Client: My target is the calponin-homology domain of nuclear anchorage protein 1 from Caenorhabditis elegans.

Target sequence: QSVEQVFLRWINAEIGDLVGGRRVENMDKQWRDGILFCALVSRWRPDVISMREVTNANPRDNLELAFNLAHQHLGVRRLLAVEDMMIEKPDKRSVITYVSQFVRMFG

Starting minibinder: INLEGLSPAERKELIRAAKELISIIEDQYEAVKNSPGANSPLGREQKQELRDLRAKFKKVLSRAQ

Predicted complex (target, then binder):
Amino acid sequence: QSVEQVFLRWINAEIGDLVGGRRVENMDKQWRDGILFCALVSRWRPDVISMREVTNANPRDNLELAFNLAHQHLGVRRLLAVEDMMIEKPDKRSVITYVSQFVRMFG
Amino acid sequence: INLEGLSPAERKELIRAAKELISIIEDQYEAVKNSPGANSPLGREQKQELRDLRAKFKKVLSRAQ
Repeated sequence: QSVEQVFLRWINAEIGDLVGGRRVENMDKQWRDGILFCALVSRWRPDVISMREVTNANPRDNLELAFNLAHQHLGVRRLLAVEDMMIEKPDKRSVITYVSQFVRMFG
Repeated sequence: INLEGLSPAERKELIRAAKELISIIEDQYEAVKNSPGANSPLGREQKQELRDLRAKFKKVLSRAQ
């Protein structure tokens, strides 16, 4: 899918270093533990989330933290709920729509 | 997004991706509009947020074309 591949390229370029070189390969299952959402917030507000303290031990806490802090500090709106991610395969289109809010216009 | 640094191939890819994303956003707007909670405070907020997001990527599309 063209839009998914564009997003994956952009995401890996923006946050790859923050997640230890973990390759982001999809816009659904890999996002379930909330770490990638935390990395998106940390990319522009490292003072708000330190990736050194984010682990895969508590996916729900990671999702809540990321969505709350993205809203409070980056103006990212709550288009995605924790419950939408706490399933076997989250809806890819919903994740893409939520993540698209982080795209910055320069120029 | 920095459009001035894109090759012709990258620009074409961006245009296709923006069109696909706009279609996704429009579908999600319609889903909210047709839901039982469409006129609740949350539903209204979600519809407005989706309209704003659509406008953002329409601007990307306009600048890329």

Consultant: The structures and mutation effects discussed here are all computed predictions, not measurements.

Client: I'm planning to introduce D27L+F57H into the binder. What happens to binding?

Consultant: Predicted binding decreases sharply. D27, on the binder's first helix, forms a salt bridge with target R93, while F57, on the second, rests against target S100 and V103. The mutant has no reliable placement on the target. Losing the charge pair or making position 57 more polar could each be responsible.

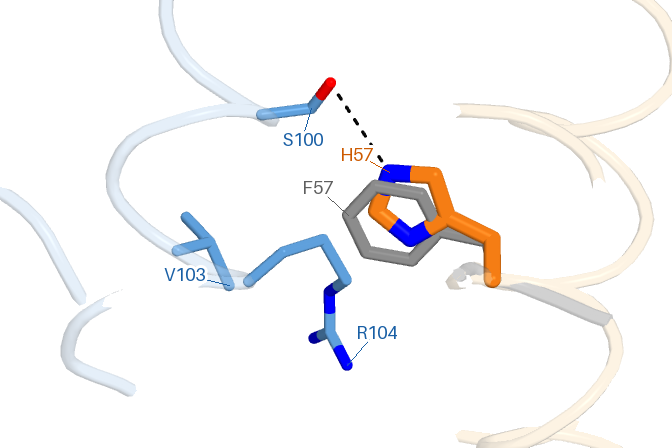
F57H beside target S100, V103 and R104, with the old side chain gray, the new one orange and target residues blue. Here and below, any dashes link polar atoms that lie close in one sampled model; the text follows the consensus of the predictions, so the two can differ.

Client: Tell me what I24V does to affinity for the target.

Consultant: It lowers predicted affinity greatly. Binder I24 lies against target R93, and with valine no convincing complex emerges. Valine is just one carbon smaller, so the fit against arginine's long side chain may be quite exacting.

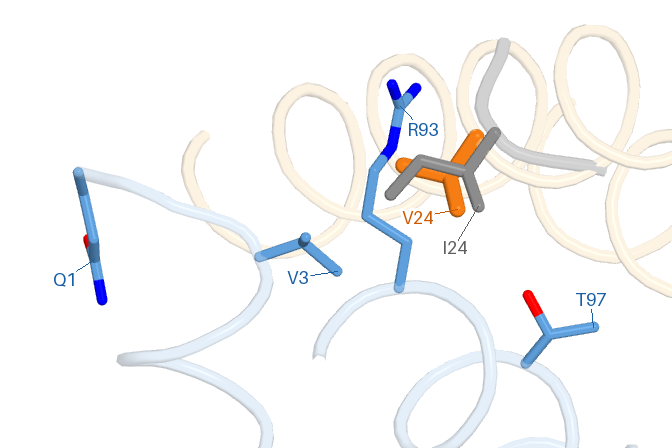
I24V near target V3, R93 and T97.

Client: So if I introduce I24Y+D27H, does binding go down?

Consultant: Yes, it is predicted to drop steeply. Both original residues contact target R93, and the mutant's binding mode is uncertain. Tyrosine may be too bulky for isoleucine's place, and histidine lacks aspartate's negative charge, but I can't separate their effects.

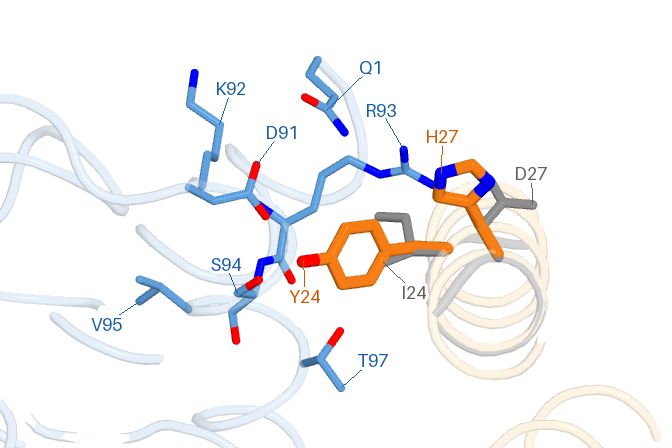
I24Y+D27H laid onto the starting pose, near target D91, R93, S94 and T97.

Client: I'm planning on Q28E+R63S. What happens to binding?

Consultant: Modelled binding decreases greatly, with no dependable pose. Binder Q28 hydrogen-bonds to target S94, T97 and the backbone of R93, whereas binder R63 only grazes the target's C-terminal end. Glutamate adds a charge and cannot donate hydrogen bonds as glutamine does. That makes Q28E the likelier cause, though the pair doesn't prove it.

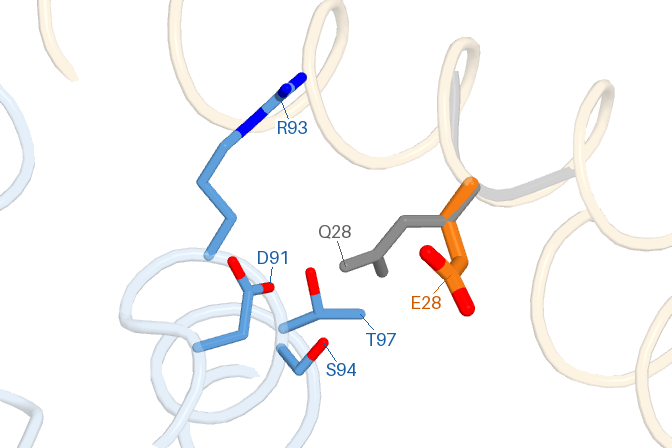
Q28E laid onto the starting pose, beside target R93, S94 and T97.

Client: Tell me what E20R+F57K does to affinity.

Consultant: It lowers computed affinity severely, and the complex is no longer well defined. Binder E20 touches target V3 and hydrogen-bonds to its backbone, a role that positively charged arginine may be unable to fill. F57K also puts a charge where an aromatic ring meets target V103. Either could do the damage.

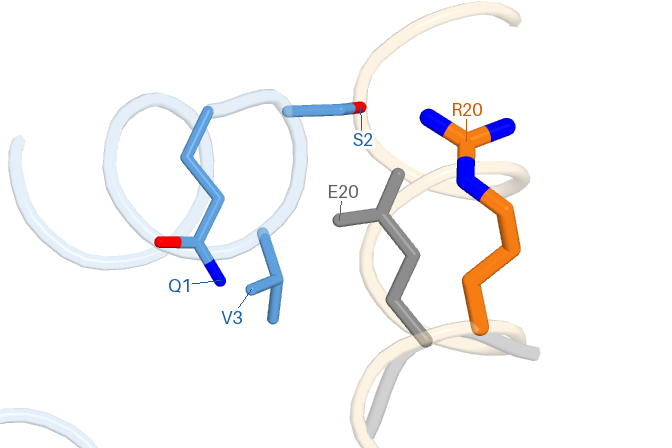
E20R laid onto the starting pose, beside target Q1, S2 and V3.

Client: So if I introduce L53Y, does binding go down?

Consultant: Yes, predicted binding drops. Binder L53 sits against target T97 and Q101. Tyrosine keeps both, reaches target R77 and L79, and hydrogen-bonds to S100 and the Q101 backbone. But the binder shifts: its I1 trades target V103 and R104 for M105 and F106, and its A17 leaves target V3. Accommodating the ring apparently costs more than the added contacts repay.

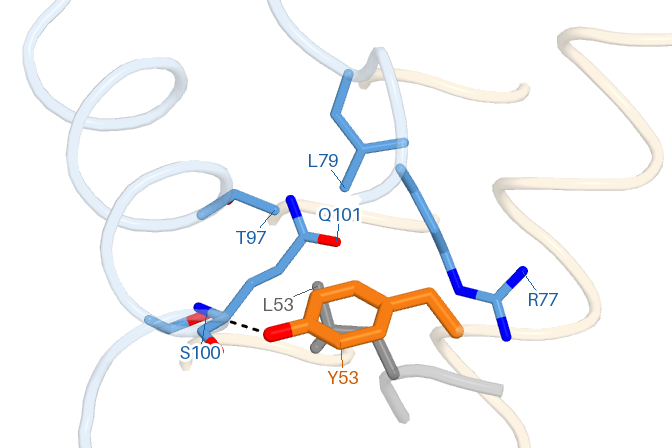
L53Y among target R77, L79, T97, S100 and Q101.

Client: I'm planning to introduce L21N. What happens to binding?

Consultant: Expected binding decreases sharply. Binder L21 nestles against target F7 and S100, and asparagine leaves no trustworthy pose. The two side chains are similar in size, so the likely problem is a polar amide facing the target's hydrophobic ring.

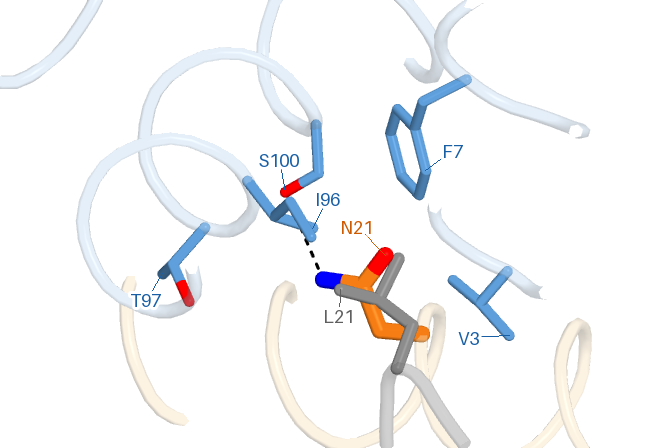
L21N near target V3, F7, I96 and S100.

Client: Tell me what A17I does to affinity.

Consultant: It lowers predicted affinity a great deal. Binder A17 meets target V3 and V6, and the mutant can't be placed with confidence. Isoleucine suits valines chemically, so I suspect size: there may be room for little more than a methyl group.

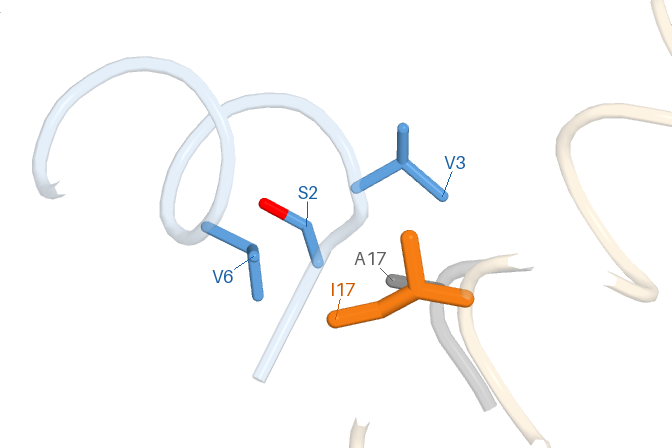
A17I beside target S2, V3 and V6.

Client: So with L21V+D52E, does binding go down?

Consultant: Yes, it drops heavily in the prediction, with no clear bound arrangement. Binder D52 has no consistent target contact, so suspicion falls on L21V, although it isn't isolated here. Valine is hydrophobic but shorter and less suited to a helix, and may not reach target F7.

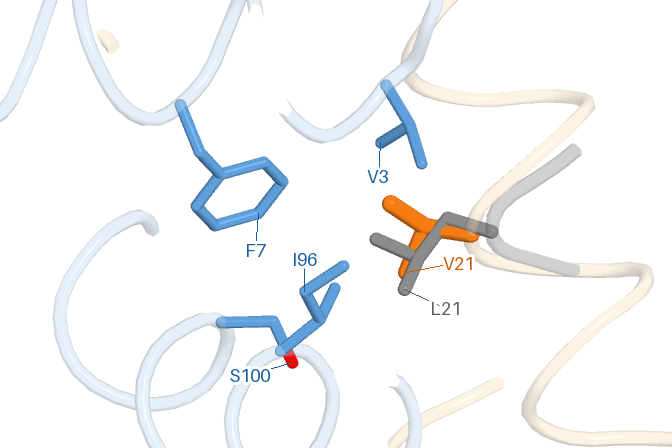
L21V near target V3, F7, I96 and S100.

Client: I'm planning on L21S+K56M. What happens to binding?

Consultant: Computed binding decreases greatly, and the pose is unresolved. Serine offers little hydrophobic surface to target F7. Methionine can't reproduce binder K56's hydrogen bonds to the backbone of target S100, Q101 and V103. Either loss may matter, and the starting design remains the running best.

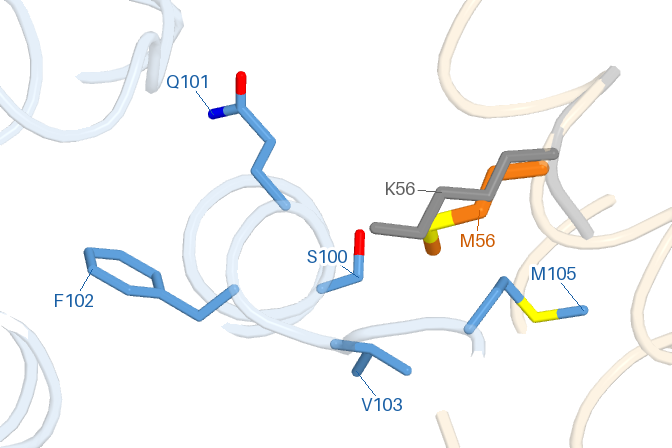
K56M laid onto the starting pose, near target S100, Q101, V103 and M105.

Client: Tell me what A18L does to affinity.

Consultant: It raises predicted affinity greatly, making this design the running best. Neither residue at this first-helix position steadily touches the target, so direct contacts don't explain it. Elsewhere, binder E20 and Q46 gain hydrogen bonds to the backbones of target Q1 and R78 respectively, and binder L21 reaches target V3, while binder Q28 and K56 lose some contacts. Leucine may fill space within the binder and steady its helices.

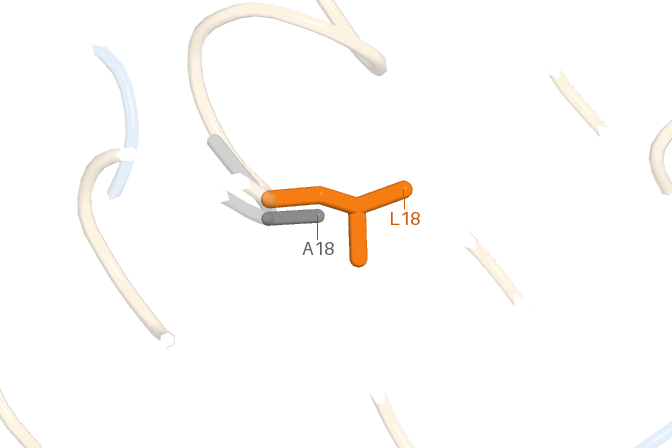
A18L, with no target residue close enough to be drawn.

Client: So if I keep A18L and introduce I1V, does binding go down?

Consultant: No, predicted binding holds about steady. In the binder's opening loop, I1 touches target V103 and shares a backbone hydrogen bond with R104. Valine leans on target F106 instead, and binder K56 and V60 lose target M105. This end seems adaptable, but the mutation isn't carried forward.

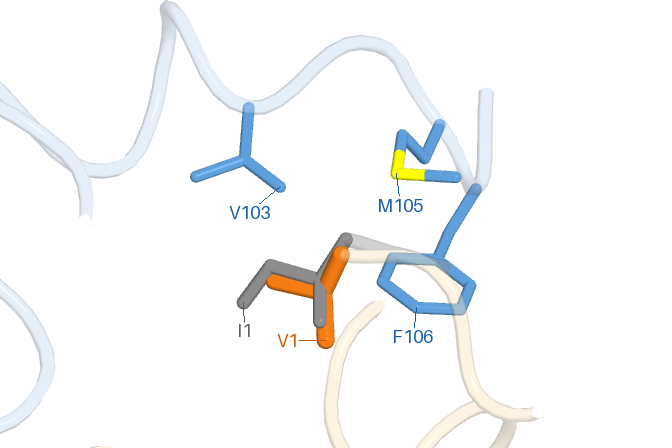
I1V near target V103, M105 and F106.

Client: I'm planning to add E45Q+R63Y. What happens to binding?

Consultant: It is predicted to stay roughly put, so the running best stands. Glutamine gives up binder E45's salt bridge to target R77, but binder E49 forms one instead, which may compensate. Position 63 merely brushes the target, at G107 before and M105 after.

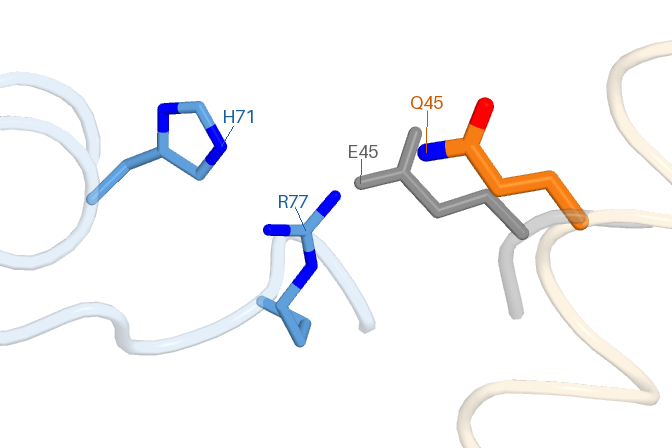
E45Q near target H71 and R77.

Client: Tell me what L53V does to affinity.

Consultant: It lowers modelled affinity sharply. Valine still touches target Q101, as leucine does, so that contact doesn't explain it. Binder D52 gains a salt bridge to target R77 and binder Q28 a hydrogen bond to target T97, but binder E20 loses its bonds to the backbone of target Q1 and S2. The shorter side chain may subtly change how the helices sit.

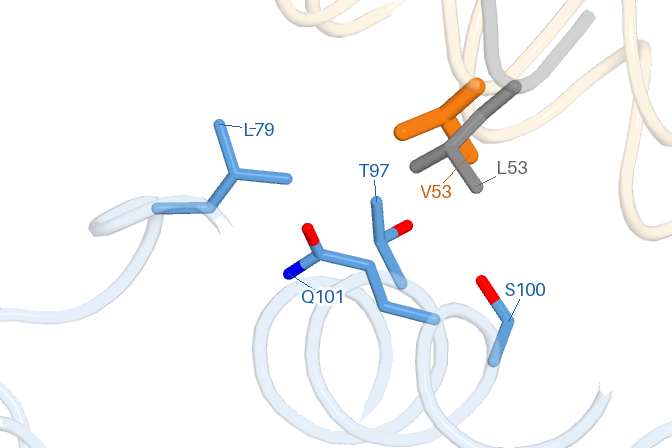
L53V among target L79, T97, S100 and Q101.

Client: So if I introduce D27W+E49W, does binding go down?

Consultant: Yes, it drops in the prediction. In the running best, D27 only skims target R93, and E49 lies against target R77 and L79. Binder W27 makes fuller contact with that R93, and W49 adds target R78. However, binder E45 loses its salt bridge to target R77, and binder E20 and L21 lose contacts with target Q1 and V3 respectively. One or both large rings may disturb the wider fit.

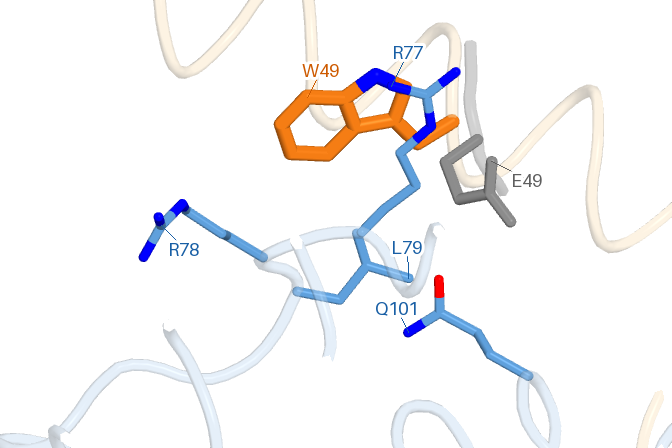
E49W beside target R77, R78, L79 and Q101.

Client: I'm planning to add S7T+K56Y to the A18L design. What happens to binding?

Consultant: Predicted binding increases, and this becomes the running best. Binder K56 touches target M105 and hydrogen-bonds to the V103 backbone. Tyrosine instead lies against target R104, and aromatic rings often pair well with arginine. That arginine also gains a salt bridge with binder E49 and contact with binder L53, though binder I1, E20 and V60 give up contacts. Binder loop position 7 has no steady target contact either way, so K56Y is the likelier contributor, but it isn't tested alone.

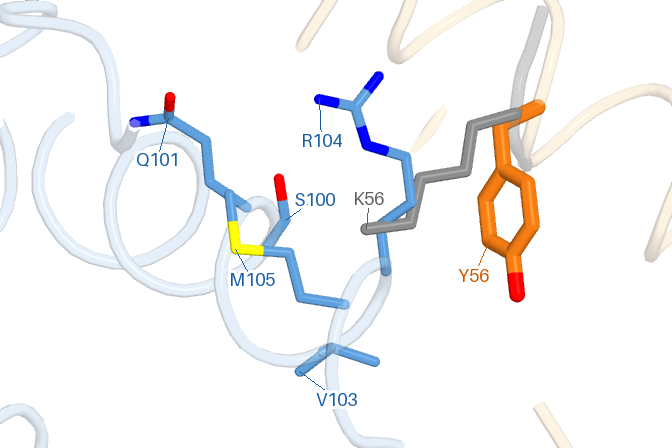
K56Y near target Q101, V103, R104 and M105.

Client: Which design comes out best overall?

Consultant: The one carrying S7T+A18L+K56Y. It has a confidently modelled interface and is predicted to bind far better than the start.

Its sequence: INLEGLTPAERKELIRALKELISIIEDQYEAVKNSPGANSPLGREQKQELRDLRAYFKKVLSRAQ

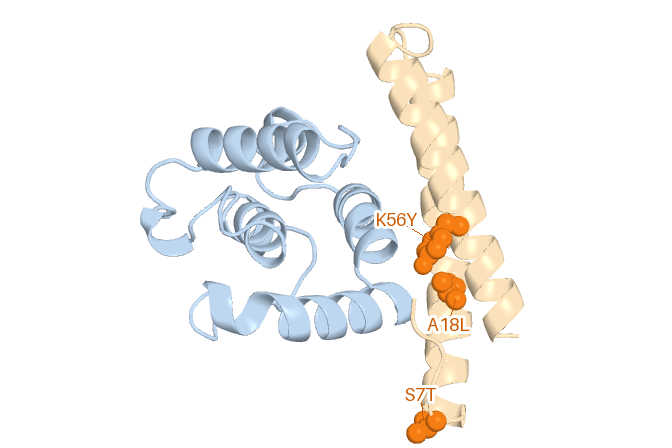
The whole final complex, with the target pale blue, the binder pale orange and the side chains of S7T+A18L+K56Y as orange spheres.

Client: What does this target want from a binder?

Consultant: The predictions favor closely fitted side chains along the binder's first helix: small A17 against target V3 and V6, hydrophobic L21 against target F7, and I24 against target R93. Polar contacts flank them, with binder E13 pairing with target R9, E20 bonding to the target's N-terminal backbone, and Q28 bonding to target S94, although none of those three is mutated alone. Leucine is strongly favored over alanine at binder position 18, probably as internal support.

On the second helix, they favor L53 against target Q101, aromatic F57 against target S100 and V103, and probably Y56 against target R104. The binder's acidic E45 and E49 meet target R77 and R104 respectively, while its positions 1, 45 and 63 tolerate some change.

They argue against bulk at binder position 17, polarity at 21, shortening at 24, and either valine or tyrosine at 53. Extra contacts from a large ring don't ensure better predicted binding, so judge each mutation by what happens across the whole interface.